# Design review: a nanobody against the VPS28 N-terminal domain

The target was the N-terminal domain of Arabidopsis thaliana vacuolar protein sorting-associated protein 28 homolog 2 (VPS28).

Target sequence: MMEVKLWNDKREREMYENFAELFAIIKATEKLEKAYIRDLINPSEYESECQKLIVHFKTLSATLKDTVPNIERFADTYKMDCPAALYRLVTSGLPATVE

Starting nanobody, numbered sequentially rather than by an antibody scheme: EVQLLESGGGEVQPGGSLRLSCAASGFTFSSKFMSWYRQAPGKQREWVSTIDTSGNTDYAESVKGRFTISRDNAKNTLYLQMSSLRAEDTAVYYCAAYGVSGKPSGNTRYDNGRYWGQGTLVTVKP

A model of the two together, with the target as the first chain:
Amino acid sequence: MMEVKLWNDKREREMYENFAELFAIIKATEKLEKAYIRDLINPSEYESECQKLIVHFKTLSATLKDTVPNIERFADTYKMDCPAALYRLVTSGLPATVE
Amino acid sequence: EVQLLESGGGEVQPGGSLRLSCAASGFTFSSKFMSWYRQAPGKQREWVSTIDTSGNTDYAESVKGRFTISRDNAKNTLYLQMSSLRAEDTAVYYCAAYGVSGKPSGNTRYDNGRYWGQGTLVTVKP
Repeated sequence: MMEVKLWNDKREREMYENFAELFAIIKATEKLEKAYIRDLINPSEYESECQKLIVHFKTLSATLKDTVPNIERFADTYKMDCPAALYRLVTSGLPATVE
Repeated sequence: EVQLLESGGGEVQPGGSLRLSCAASGFTFSSKFMSWYRQAPGKQREWVSTIDTSGNTDYAESVKGRFTISRDNAKNTLYLQMSSLRAEDTAVYYCAAYGVSGKPSGNTRYDNGRYWGQGTLVTVKP
């Protein structure tokens, strides 16, 4: 009983921590894409940072596949107005510089 | 096929006004970020303004208060209202669409994640 409760509590906490991380990745990607559009970051720096976010997103989305099967619905659920990030992470999967 | 066609450029005196238009086709216009960029002779291209899918606008500091970006989703048209024009605003102005998939057609180019029109020249006479 106690072992099951501790495991369930730990698993539930890890799930919410992963949700927070997913939220952060999507927000960071939106800011990065907007900075690139506005010429606030050079193409080389943009590509390096974007690739890191894409790799992190792919790893995390695989971990969350059973609990967040639809990333766009996750973003809608949490009121994330992040269309550039969703295009980049979900639709494209590649930095703008190498599309 | 993705097409962007700028128009409305011309010659104007300092302090004058112009309105640029960009006709878009081949994608769902209302769901895409649209921007204006400009390139003066011998200079690098620079960002001018962006309008997002919710109608929020942003501007380069050099044009803030003088230029207004807008869109008409029913006509698939992007606009840039320029006022209080200065000699430093002389440039070829480009319409750009971000996050668009498709094949470019006509004089539309794809570069660095954006589709670009051929541009329209704005000349502010000294």

All structures, and all judgments of whether a mutation helped, hurt or preserved binding, were computed rather than measured.

## CDR3 and the target helix around Ile37

Arg114→Thr, in the binder's CDR3, was predicted to weaken binding. The arginine had only grazed target Tyr36, Ile37 and Asp39, and threonine made no lasting contact. New CDR2 contacts with target Lys34, Ile37 and Pro83 did not compensate. A long side chain may be needed to reach the target from here.

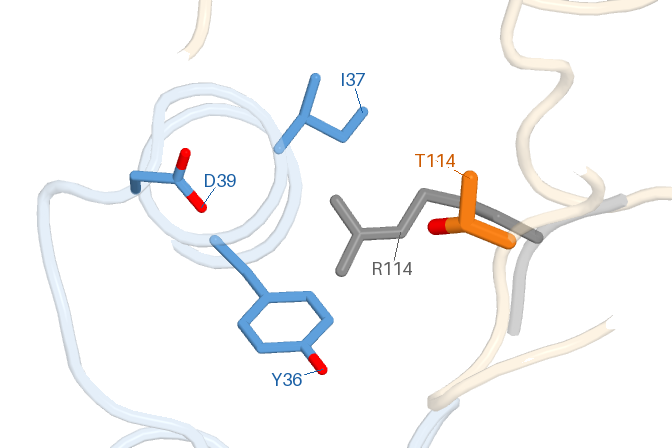
Arg114→Thr beside target Tyr36, Ile37 and Asp39, with the old side chain in gray, the new one in orange and target residues in blue. In every panel, a dashed line is a polar contact in that particular model; the text follows the consensus of the predictions, so the two can differ.

Tyr98→Leu, also in CDR3, was expected to reduce affinity. The tyrosine had hydrogen-bonded to target Glu33 and Arg88 while resting against Ile37. Leucine lay against target Tyr36 and Ile37, but its side chain cannot form hydrogen bonds, and the binder shifted. Nonpolar contact alone seemed a poor substitute for the tyrosine's polar anchoring.

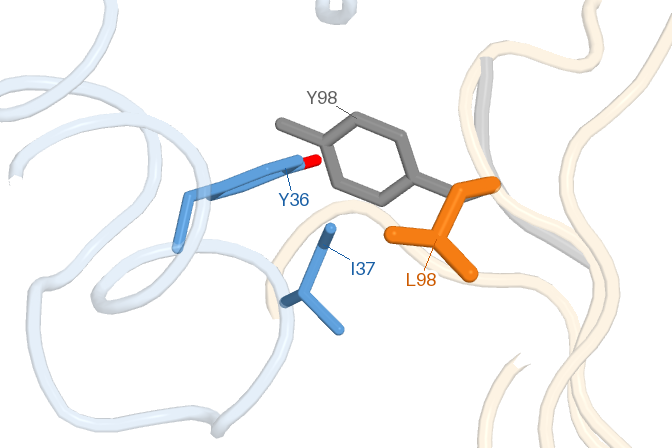
Tyr98→Leu with target Tyr36 and Ile37, the old binder superimposed on the new pose.

The CDR3 variant Gly99→Thr/Gly113→Met/Arg114→Phe was predicted to be severely damaging. In the parent sequence, Gly113 had formed a backbone-to-backbone hydrogen bond with target Ala96, and Gly99 had brushed target Tyr87. The variant could not be placed reliably on the target, so its contacts offered no explanation, and no single mutation could be blamed.

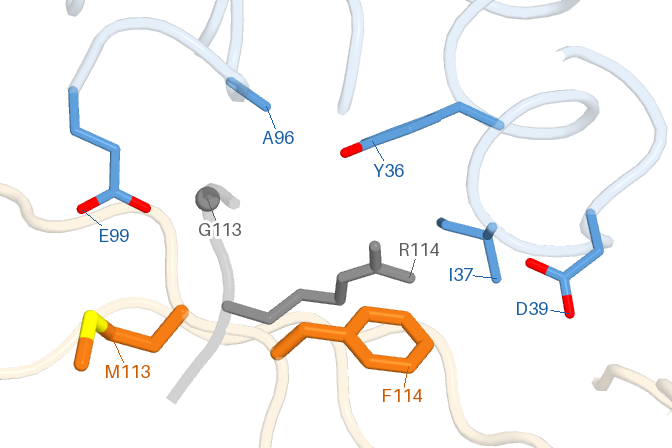
Arg114→Phe and Gly113→Met with target Tyr36, Ile37, Asp39, Ala96 and Glu99.

## The CDRs facing target Lys34, Ile37 and Arg38

In CDR2, Asp58→Tyr was predicted to diminish binding. The aspartate's salt bridge with target Arg38 gave way to a ring lying against that arginine. Binder Thr53 and Ser54 gained hydrogen bonds to target Asp81, but binder Phe33 came away from target Ile37 and Ala84. An opposite charge apparently suited the arginine better than an aromatic surface did.

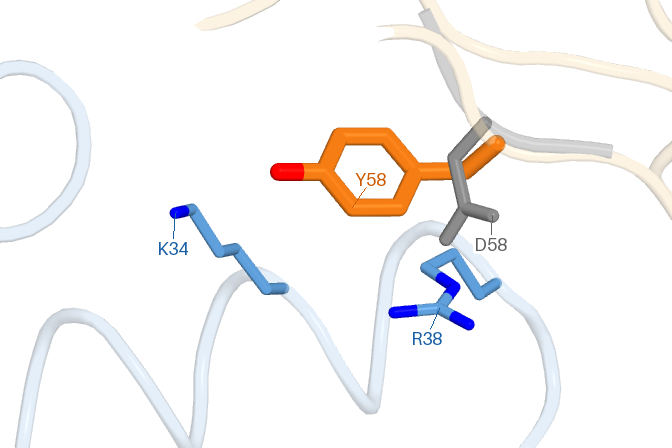
Asp58→Tyr with target Lys34 and Arg38.

Lower affinity was expected for Phe33→Asp, in CDR1. The phenyl ring had nestled among target Lys34, Ile37, Pro83 and Ala84, whereas aspartate scarcely reached Ile37. This largely nonpolar patch probably needs broad coverage, which a short, charged side chain cannot supply.

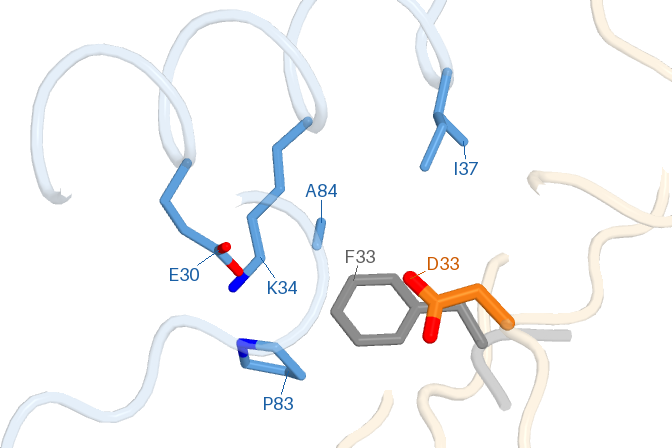
Phe33→Asp with target Glu30, Lys34, Ile37, Pro83 and Ala84.

Ser35→Tyr/Tyr98→Phe/Tyr110→Leu, spanning CDR1 and CDR3, was predicted to weaken binding greatly. The mutations removed the hydroxyl of Tyr98, replaced a residue that had hydrogen-bonded to target Glu99, and put a large ring where Ser35 had just reached target Ile37. Any of these could have mattered, but no trustworthy model of the complex emerged to distinguish them.

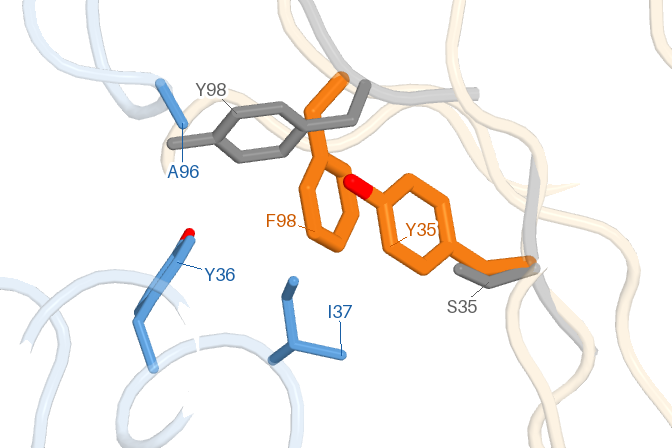
Tyr98→Phe and Ser35→Tyr with target Tyr36, Ile37 and Ala96, the old binder overlaid on the new pose.

## CDR3 near target Tyr87 and the C-terminal tail

Gly99→Pro was predicted to strengthen binding, and it entered the parent sequence. Where glycine had only skimmed target Tyr87, the proline ring packed against it. Binder Thr50 also gained contact with target Ile37, and binder Ser101 with target Glu99. Proline may have helped both by offering the aromatic ring a nonpolar surface and by restraining a flexible stretch of CDR3.

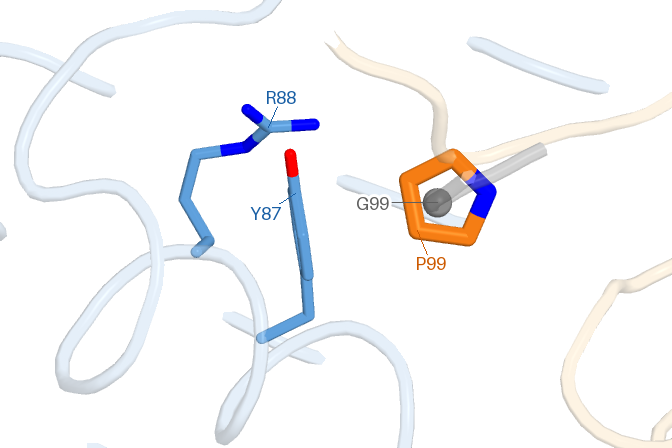
Gly99→Pro with target Tyr87 and Arg88.

Ser101→Trp/Tyr110→Lys/Arg114→Met was predicted to be tolerated, with no clear gain, and was not carried forward. Methionine settled against target Tyr36 and Ile37, replacing the arginine's hydrogen bond to the Tyr36 backbone. Ser101 and Tyr110 had both engaged target Glu99, while their replacements made only glancing contacts. The salt bridge from framework Arg45 to target Asp39 also disappeared, so gains and losses may have cancelled.

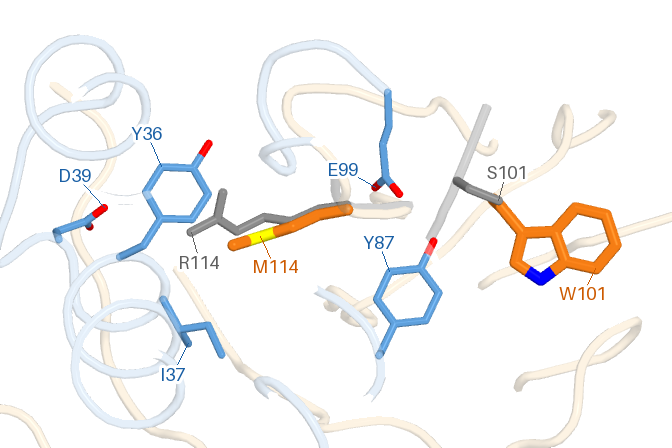
Arg114→Met and Ser101→Trp with target Tyr36, Ile37, Asp39, Tyr87 and Glu99.

Gly113→Phe was expected to reduce affinity sharply. Glycine had sat just within reach of target Ala96, and the new ring pressed against target Tyr36, Ala96 and Thr97. Although some polar contacts formed elsewhere, binder Arg45 lost its salt bridge with target Asp39, and binder Thr50 left target Ile37. The added bulk probably made local contact at the expense of the overall fit.

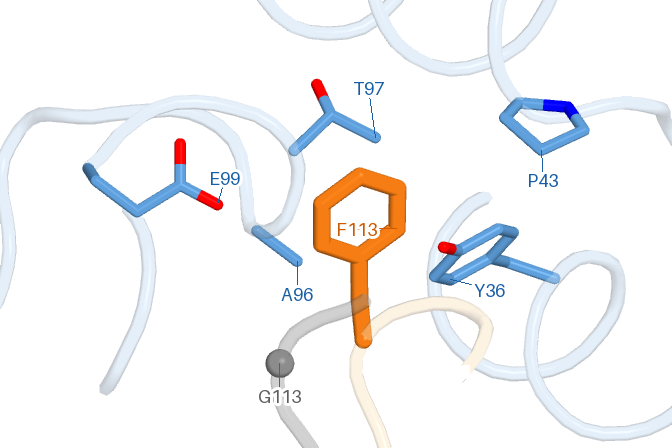
Gly113→Phe with target Tyr36, Pro43, Ala96, Thr97 and Glu99.

Pro104→Val, in the middle of CDR3, was predicted to boost binding and joined Pro99 in the parent sequence. Neither residue touched the target consistently, and binder Ser101 lost its packing against target Glu99, so the contacts did not explain the gain. An effect on loop shape was one possibility.

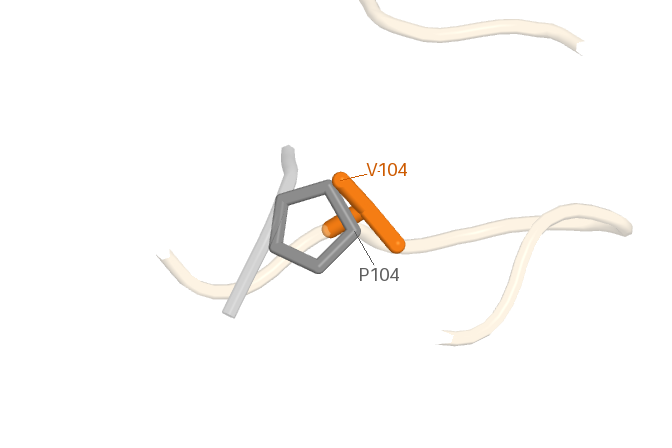
Pro104→Val, with no target residue near enough to be drawn.

## Around target Pro83 and Tyr36

Phe33→Tyr/Asp52→Ser/Asn112→Glu, with a mutation in each CDR, left predicted binding about the same and was not kept. Tyr33 retained packing against target Lys34, Ile37 and Pro83 and added a hydrogen bond to target Glu30. Ser52 removed a negative charge from beside target Asp81, while Glu112 used its backbone to bond to target Tyr36, previously the partner of Asn112. Any benefit may have been offset by lost framework contacts, from Arg45 to target Asp39 and from Trp47 to target Ile37.

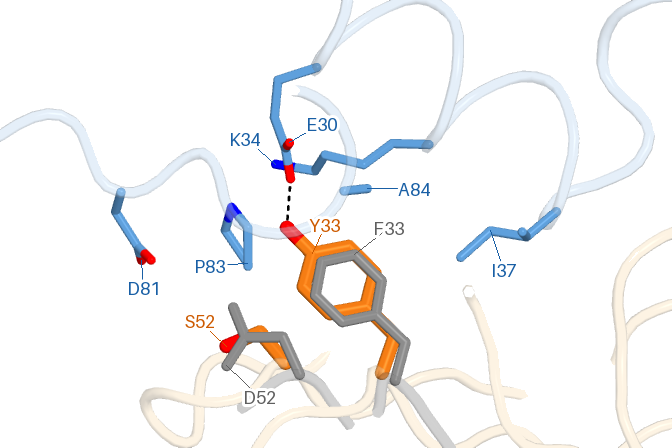
Phe33→Tyr and Asp52→Ser with target Glu30, Lys34, Ile37, Asp81, Pro83 and Ala84.

A steep fall in affinity was predicted for Gly113→Trp. In place of glycine's faint contact with target Ala96, the indole lay against target Tyr36 and Ile37, and the binder moved. Binder Phe33, Arg45 and Trp47 parted from target Lys34, Asp39 and Ile37, respectively. As with phenylalanine, there seemed to be no room for a large side chain without disturbing the wider interface.

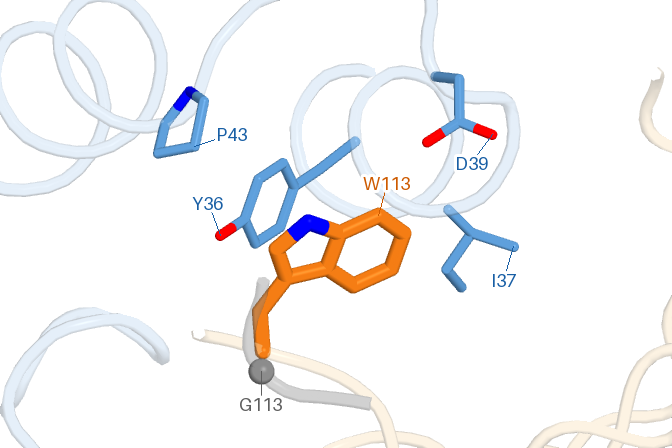
Gly113→Trp with target Tyr36, Ile37, Asp39 and Pro43, the old binder superimposed on the new pose.

Phe33→Val was predicted to diminish binding markedly. Of the patch formed by target Lys34, Ile37, Pro83 and Ala84, valine kept only a marginal contact with Ile37. Framework Arg45 and Trp47 also let go of target Asp39, which paired with binder Arg114 instead. Being nonpolar was apparently not enough at position 33, where the reach of an aromatic ring seemed to matter.

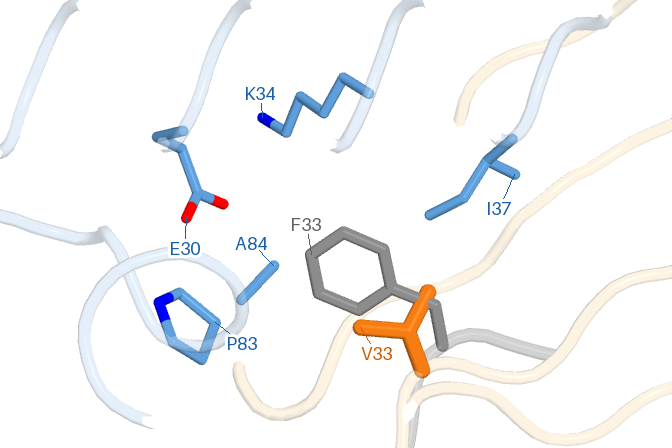
Phe33→Val with target Glu30, Lys34, Ile37, Pro83 and Ala84.

## The start of CDR3 and the tip of CDR2

Tyr98→Ile/Ser101→Leu/Tyr110→His was predicted to be highly damaging. Tyr98 had bonded to target Glu33 and Arg88 and contacted Tyr36, Ile37 and Ala96, of which isoleucine retained only Ile37. Leu101 gave up the serine's hydrogen bond to target Tyr87, whereas His110 still bonded to target Glu99. The loss at position 98 was a plausible contributor, though this variant did not isolate it.

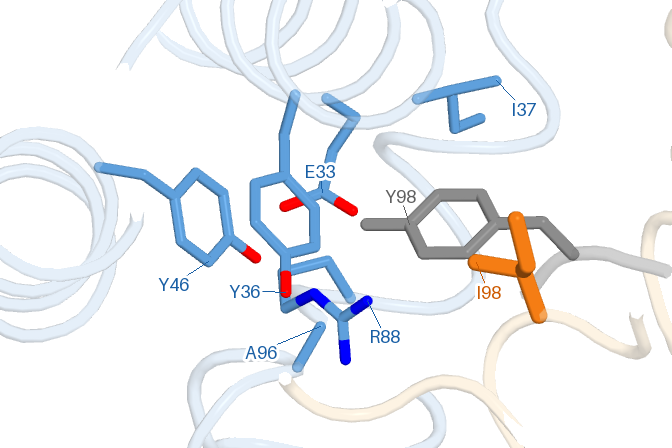
Tyr98→Ile with target Glu33, Tyr36, Ile37, Tyr46, Arg88 and Ala96.

Val100→Pro was expected to reduce affinity substantially. Valine had lightly touched target Tyr87 and Glu99, and proline sat more firmly against Tyr87. However, binder Trp47 lost its contacts with target Ile37 and Asp39, and binder Tyr98 its packing against target Glu33. The backbone restraint that seemed to suit position 99 may have distorted the loop one residue later.

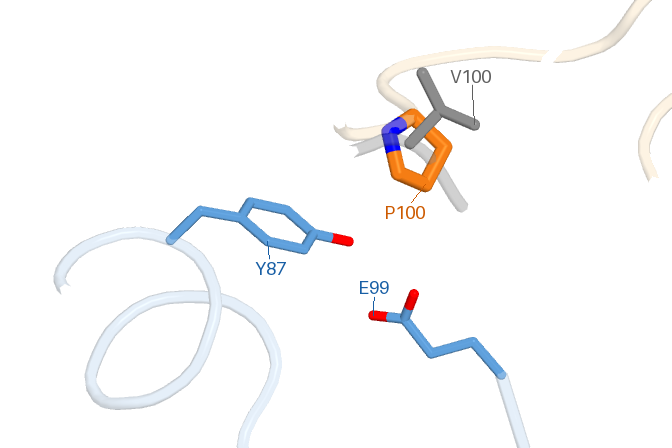
Val100→Pro with target Tyr87 and Glu99.

Ser54→Arg/Val100→Leu/Ser101→Pro was predicted to be slightly advantageous, and all three mutations passed into the parent sequence. In CDR2, Arg54 turned a hydrogen bond with target Asp81 into a salt bridge and also leaned on target Pro83, a natural fit for a long, positively charged side chain. Leu100 made no persistent contact, and Pro101 traded the serine's bond to target Tyr87 for packing against target Glu99. Other contacts came and went, and the small gain could not be assigned to any one mutation.

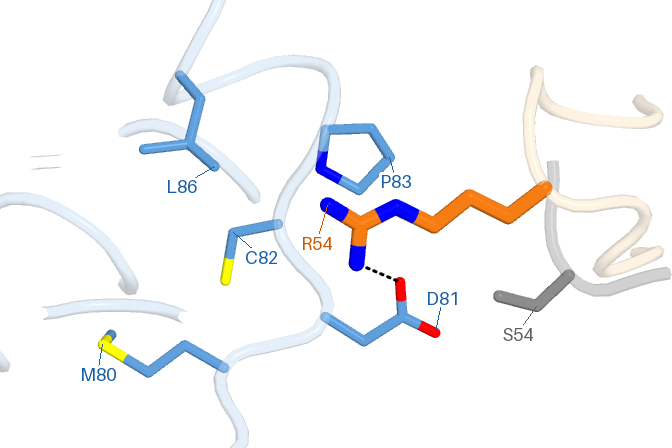
Ser54→Arg with target Met80, Asp81, Cys82, Pro83 and Leu86.

Tyr98→Met was predicted to weaken binding severely. Methionine stayed against target Ile37 but lost the hydrogen bonds to target Glu33 and Arg88, along with the packing against target Tyr36 and Ala96. Like the leucine variant, it suggested that this site needs both a ring's surface and a polar tip that can reach the charged pair.

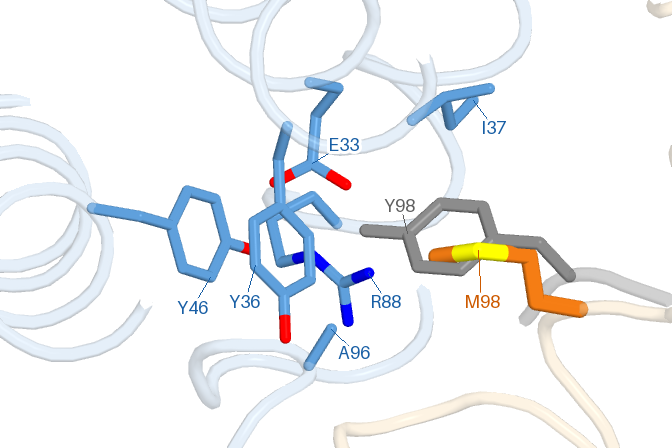
Tyr98→Met with target Glu33, Tyr36, Ile37, Tyr46, Arg88 and Ala96.

With Gly102→Pro, binding was predicted to diminish. Proline made fuller contact with target Glu99 than glycine had. Amid other rearrangements, though, binder Trp47 and Thr50 drew away from target Ile37, and binder Arg54 from target Pro83. The loop may need glycine's backbone freedom at this point.

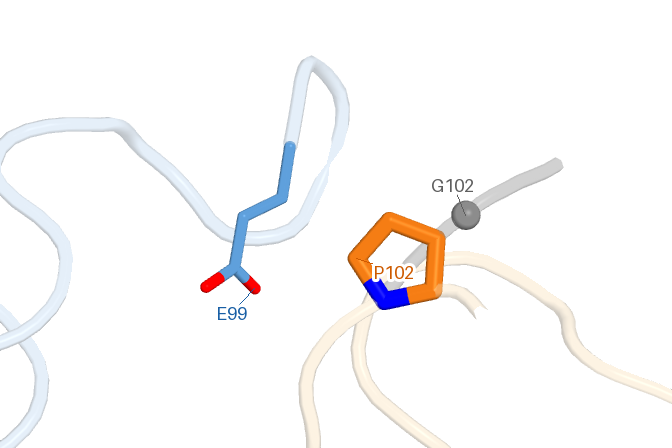
Gly102→Pro with target Glu99.

## The whole interface

The best design carried Ser54→Arg/Gly99→Pro/Val100→Leu/Ser101→Pro/Pro104→Val. It was predicted to bind far more strongly than the starting nanobody, and its interface was modelled with confidence.

Final sequence: EVQLLESGGGEVQPGGSLRLSCAASGFTFSSKFMSWYRQAPGKQREWVSTIDTRGNTDYAESVKGRFTISRDNAKNTLYLQMSSLRAEDTAVYYCAAYPLPGKVSGNTRYDNGRYWGQGTLVTVKP

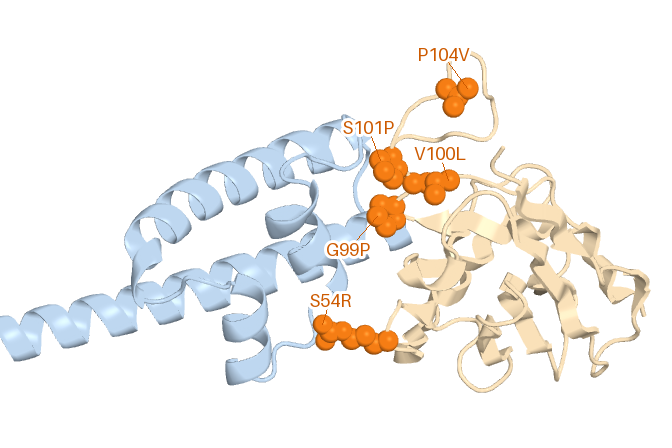
The final complex, with the target in pale blue, the binder in pale orange and side chains that differ from the start as orange spheres.

The predictions favored a binder that surrounded target Ile37 and paired with the charges nearby. Binder Tyr98 was central, combining ring packing with hydrogen bonds to target Glu33 and Arg88. Binder position 33 called for an aromatic ring over target Ile37 and Pro83, with tyrosine tolerated in one combined variant. Binder Trp47 and Thr50 added packing around target Ile37, and binder Tyr37 bonded to its backbone, though these positions were never mutated.

Around that core, the favored design matched binder Asp58 with target Arg38, binder Arg45 and Arg114 with target Asp39, and binder Arg54 with target Asp81, although Arg54 was never tested alone. In CDR3, the predictions preferred proline at 99, against target Tyr87, and valine at 104, for reasons the contacts did not reveal.

They argued against aliphatic replacements for binder Tyr98, small side chains at 33, tyrosine at 58, threonine at 114, bulk at Gly113, and proline at 100 or 102. Extra local packing was generally a poor trade in these models when it loosened the binder's hold around target Ile37.